User: A lone lysine stands near one end of this site, beyond a helical stretch rich in alanine and valine. The site belongs to a Dabb family protein from Planctomycetota, and the binder is a 93-residue minibinder.

Target sequence: MKPRRSVFLIAVSASALAGCVSTGSPRPVAAISHVVFVSLADPARADALLSDADASLASIPGVAAYAAGPHIDTGRPTVLQDYDIGMVIGFDSEADYAAYVAHPDHVAFVARWKPHLTALRVYDIHDPE

Starting binder: GDEDDFDLMIAMESLELMKRVMSPDERREFMRLGREYLRAVKSGKASEEELDRMEEKLVKLAVEALQNKGKNVDPAVIGEYLAAFRKKVLKSQ

How do they meet?

Reply: The binder's first and fourth helices and a loop gather around the target stretch from E94 to K114. All structures here are models, and every verdict on binding is a prediction drawn from them, not a measurement. Each variant is built on the best design so far and compared with it.

User: Binder loop residue K71 lies against target A95, D96 and A99, forming a salt bridge with D96. What does K71E do?

Reply: It is computed to be strongly unfavorable, and the binder has no reliable placement. Reversing the charge probably turns attraction to target D96 into repulsion.

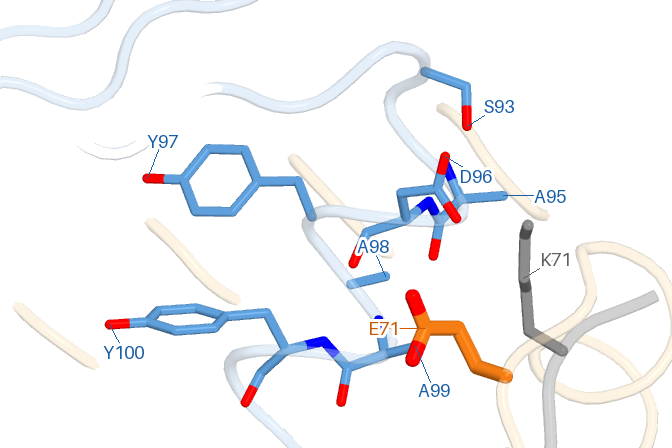
K71E overlaid on the earlier pose near target A95, D96 and A99, with the old side chain gray, the new one orange and target residues blue. Only one of the repeated predictions is pictured each time, with dashes for its possible hydrogen bonds; the description keeps to bonds found in a majority of the models.

User: In the binder's fourth helix, V77 nestles against target A102, P104 and V107. What about V77L?

Reply: This substitution is computed to be very unfavorable, leaving the docking uncertain. Leucine is also hydrophobic, but its extra carbon may not fit the space.

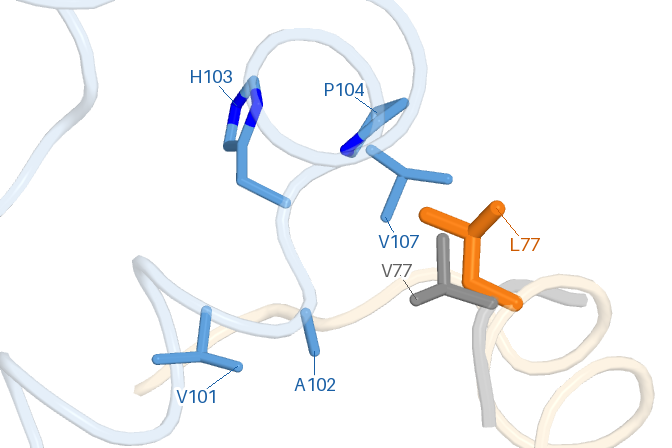
V77L beside target A102, P104 and V107.

User: D7, in the binder's first helix, forms a salt bridge with target K114. How does D7E fare?

Reply: The variant is computed to be highly unfavorable, with no dependable pose. The charge is unchanged, so the longer side chain may misplace the carboxylate.

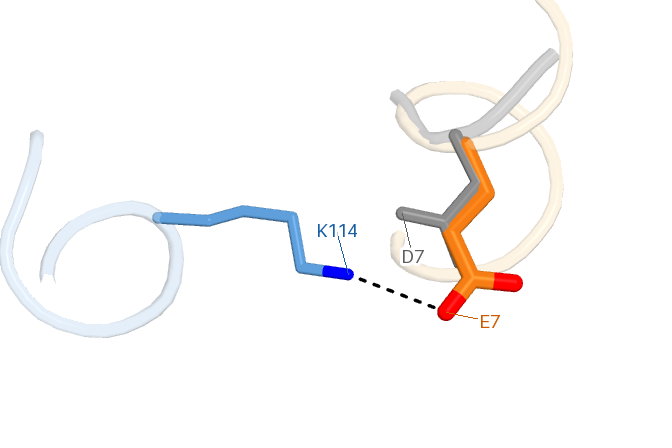
D7E with target K114.

User: Back at binder V77, among target A102, P104 and V107, what happens with V77M?

Reply: Methionine is computed to be unfavorable, though less so than leucine, and the binding arrangement is again unclear. Flexibility may partly offset its excess length.

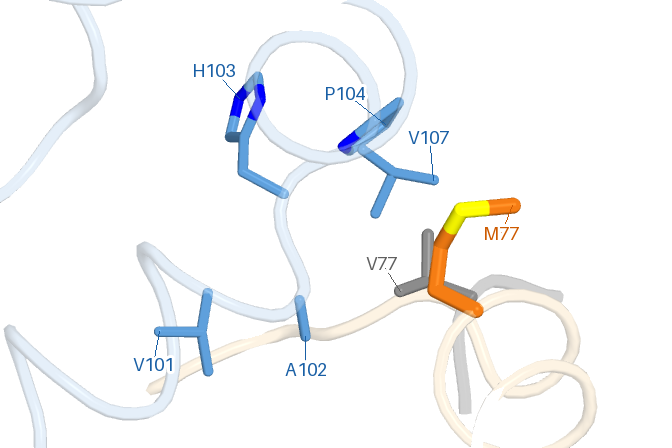
V77M near target A102, P104 and V107.

User: And D7Q, at the binder aspartate paired with target K114?

Reply: That is computed to be strongly unfavorable, and no convincing complex emerges. Glutamine has glutamate's length and no charge, so it likely offers neither the spacing nor the attraction of aspartate.

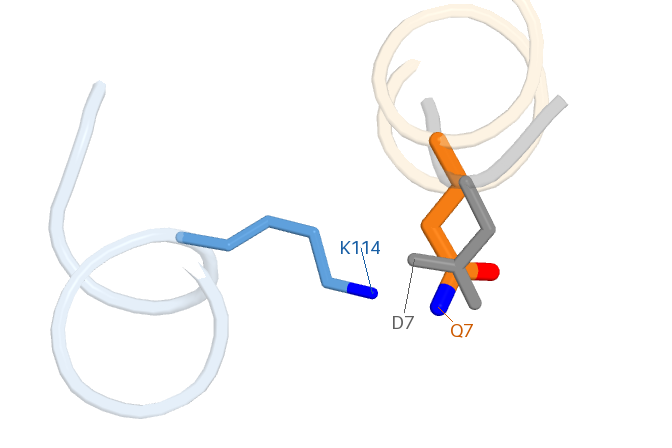
D7Q next to target K114.

User: L17, in the binder's first helix, rests on target Y97, A98 and V101. What does L17H give?

Reply: It gives a variant computed to be very unfavorable, with an unresolved pose. A rigid, polar ring probably suits this largely nonpolar patch poorly.

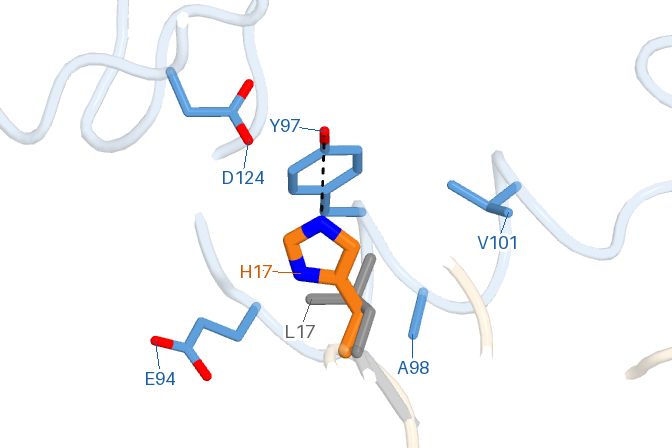
L17H with target E94, Y97, A98 and V101.

User: Near the start of that helix, binder E3 also forms a salt bridge with target K114. What about E3D?

Reply: The change is computed to be about neutral, so E3 stays. Aspartate still touches target K114 but no longer forms the bridge, which suggests that this pairing matters less than the one from binder D7.

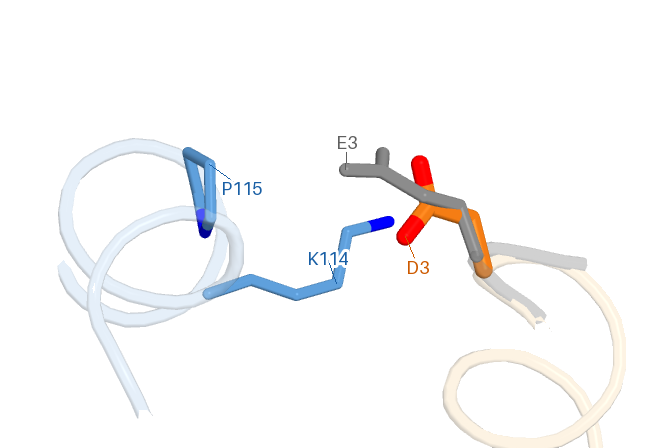
E3D beside target K114 and P115.

User: How does L17E do, replacing the binder leucine on target Y97, A98 and V101?

Reply: Glutamate here is computed to be highly unfavorable, and the model cannot place the binder with confidence. Burying a charge is costly, and nearby target E94 may repel it. As with histidine, polarity looks like the problem.

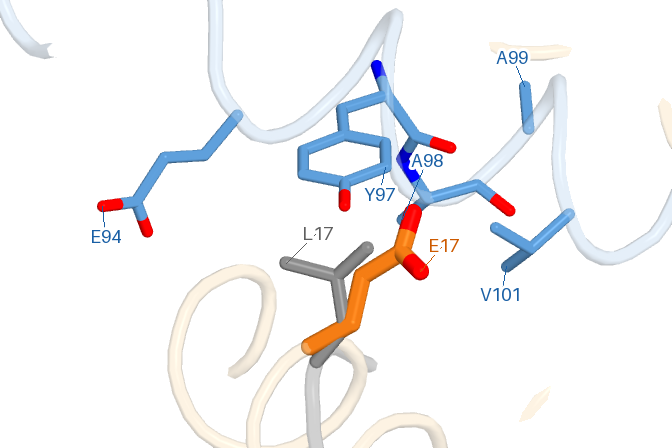
L17E overlaid on the earlier pose, with target E94, Y97, A98 and V101.

User: Its neighbor, binder M18, contacts target A102. What is the prediction for M18T?

Reply: M18T is computed to be strongly unfavorable, with no trustworthy docking. Threonine is smaller and carries a hydroxyl, so it may provide too little nonpolar cover.

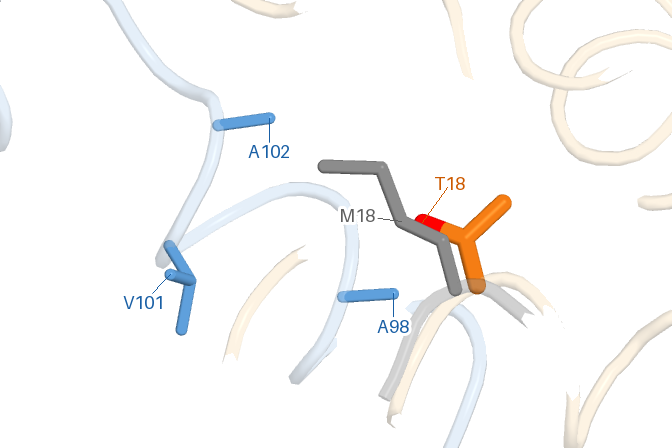
M18T near target A98, V101 and A102.

User: V77T keeps roughly the shape of the binder valine against target A102, P104 and V107. What follows?

Reply: It is computed to be very unfavorable, and the pose is uncertain. Swapping a methyl for a hydroxyl changes little besides polarity. Together with leucine and methionine, this suggests that the spot needs both compactness and hydrophobicity.

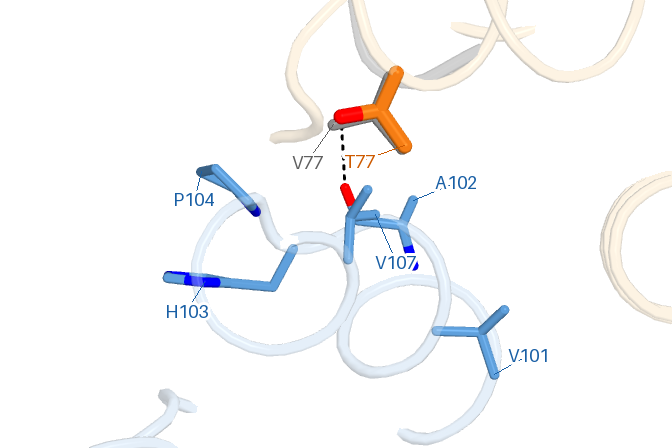
V77T among target A102, P104 and V107.

User: L8, in the binder's first helix, has no consistent contact with the target. What does L8F do?

Reply: This one is computed to be favorable and becomes the best design so far. Phenylalanine makes no lasting target contact either, so the contacts do not explain the gain. An effect on the binder's own packing is possible.

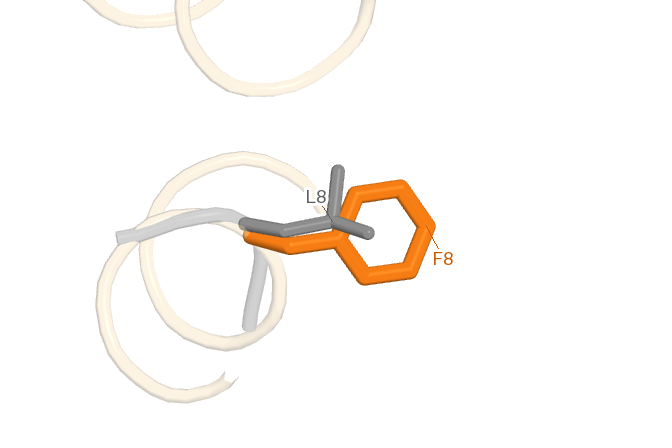
L8F, with no target residue close enough to be drawn.

User: With F8 in place, what about D7T, at the binder's salt bridge to target K114?

Reply: Threonine is computed to be highly unfavorable, leaving no reliable pose. It is short but uncharged, whereas glutamate is charged but longer. The position appears to need aspartate's combination of charge and reach.

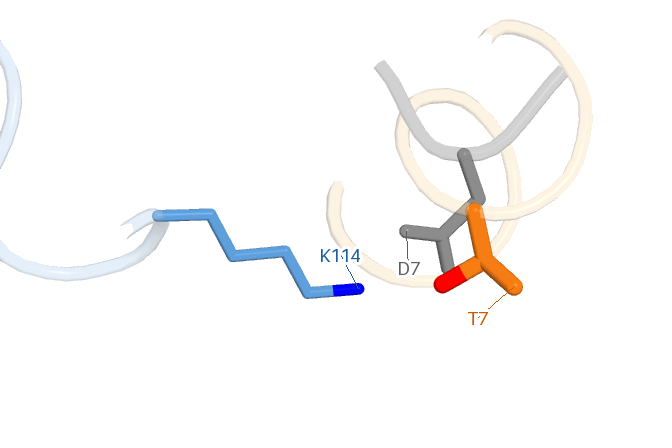
D7T with target K114.

User: K69, in the binder's third helix, leans on target A95. How does K69P fare?

Reply: The substitution is computed to be strongly unfavorable, and the binder's placement is unclear. Proline lacks a backbone amide hydrogen and restricts the chain, so it may distort the helix leading into the K71 loop.

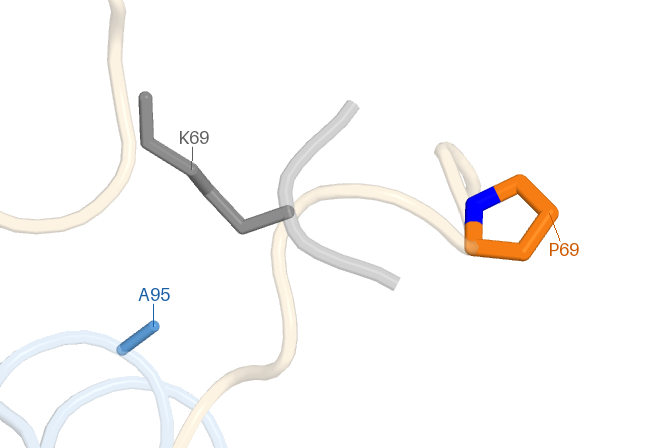
K69P overlaid on the earlier pose, beside target A95.

User: Y81, in the binder's fourth helix, touches target V101 and hydrogen-bonds to its backbone. What happens with Y81L?

Reply: Leucine is computed to be very unfavorable. It keeps no stable contact with the target, and binder S14 also loses touch with target V101. Tyrosine probably supplies both the reach and the hydroxyl needed here, though this variant cannot separate the two.

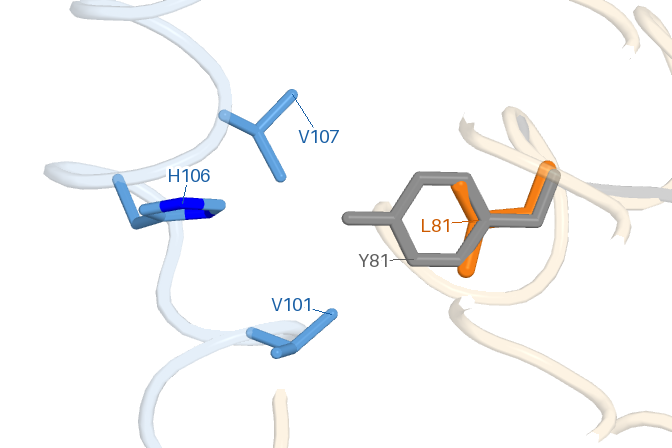
Y81L near target V101, H106 and V107.

User: Returning to binder M18, which contacts target A102, what about M18I?

Reply: M18I is computed to be favorable, and it joins L8F in the best design so far. Isoleucine only grazes target A98 and A102, so direct contact hardly explains the result. Since threonine is similarly branched, isoleucine's larger, wholly nonpolar side chain is the likely difference between them.

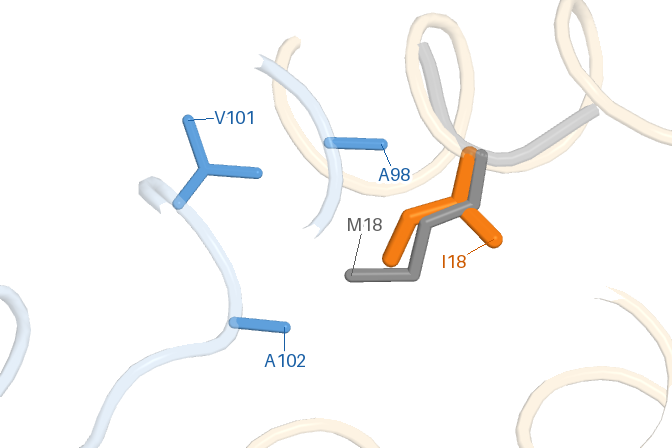
M18I with target A98, V101 and A102.

User: R20, in the binder's first helix, forms a salt bridge with target E94. What does R20V do?

Reply: It is computed to be unfavorable, so arginine stays. Valine just brushes target E94, and the lost charge pairing probably accounts for the decline.

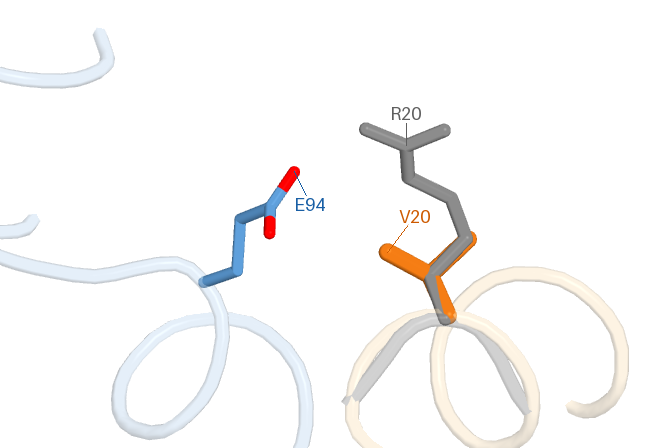
R20V beside target E94.

User: And L17V, at the binder leucine resting on target Y97, A98 and V101?

Reply: Valine is computed to be favorable and is carried forward with F8 and I18. It keeps the same target partners, while binder I18 gains contact with target V101 and binder Y81 with target V107. Binder K69 leaves target A95, and binder D74 leaves target P104. Unlike histidine or glutamate, valine keeps the patch nonpolar, and its smaller size may let the binder settle differently.

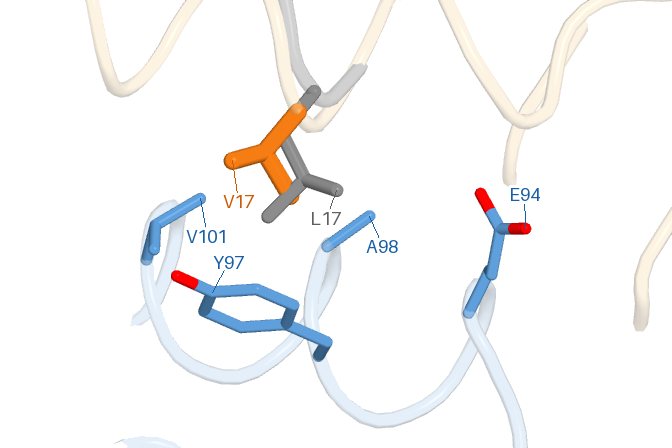
L17V with target E94, Y97, A98 and V101.

User: In the binder's loop, V73 sits on target A99 and A102. How does V73L do?

Reply: The variant is computed to be unfavorable and is set aside. Leucine touches the same alanines, but binder V21 loses target A98 and binder Y81 loses target V107. The added bulk may prop the surfaces apart.

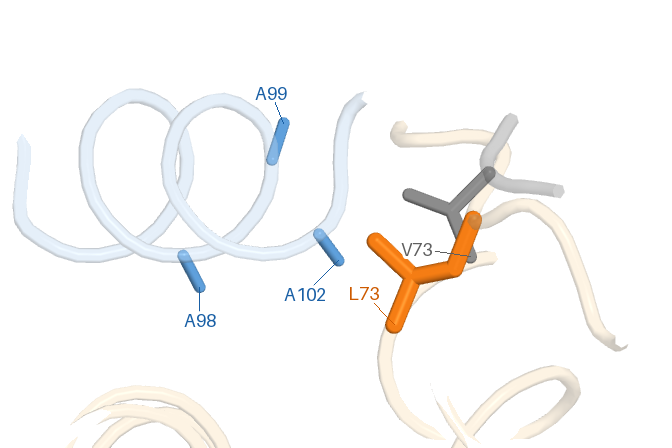
V73L near target A98, A99 and A102.

User: F6, in the binder's first helix, lies against target V110, K114, L117 and L120. What about F6D?

Reply: That substitution is computed to be strongly unfavorable. Aspartate touches only target K114, although binder K69 regains target A95. A small charged group probably cannot replace the ring's cover of this hydrophobic patch, even beside a lysine.

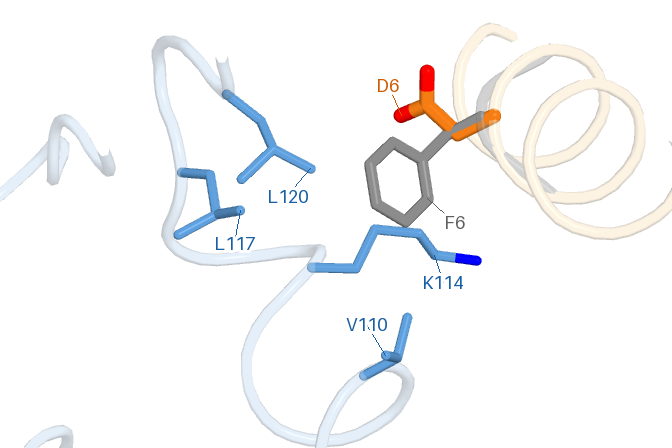
F6D with target V110, K114, L117 and L120.

User: Which design comes out best overall?

Reply: It is L8F/L17V/M18I, computed to be far more favorable than the start, with a confidently modeled interface.

Final binder: GDEDDFDFMIAMESLEVIKRVMSPDERREFMRLGREYLRAVKSGKASEEELDRMEEKLVKLAVEALQNKGKNVDPAVIGEYLAAFRKKVLKSQ

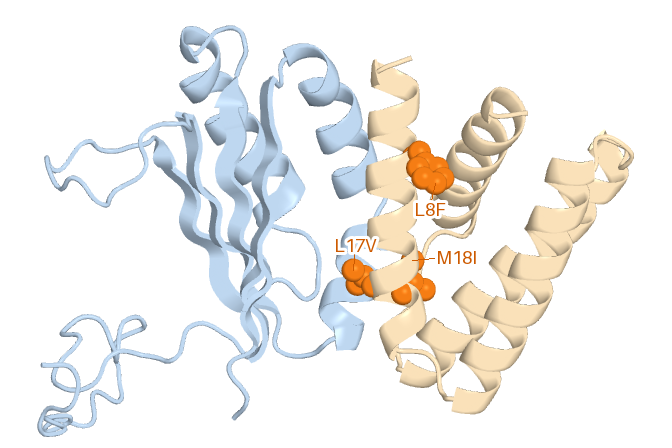
The whole final complex, with the target pale blue, the binder pale orange and the side chains that differ from the start as orange spheres.

User: What does this target want from a binder?

Reply: The predictions favor a closely fitted nonpolar center. That means valine at binder position 17 on target Y97, A98 and V101, isoleucine at 18 against target V101, and valines at 73 and 77 along the target surface from A99 to V107. Larger rings serve elsewhere: binder F6 covers the patch around target V110, L117 and L120, and binder Y81 reaches the backbone of target V101. Phenylalanine is also favored at binder position 8, away from the interface.

Around that center, the predictions favor complementary charges: binder D7 with target K114, specifically as aspartate, binder K71 with target D96, and binder R20 with target E94. Binder position 3 accepts either acidic residue.

They weigh against polar or charged replacements at binder positions 6, 17, 18 and 77, extra bulk at 73 and 77, leucine at 81, proline at 69, and removing or reversing the charges at 7, 20 and 71.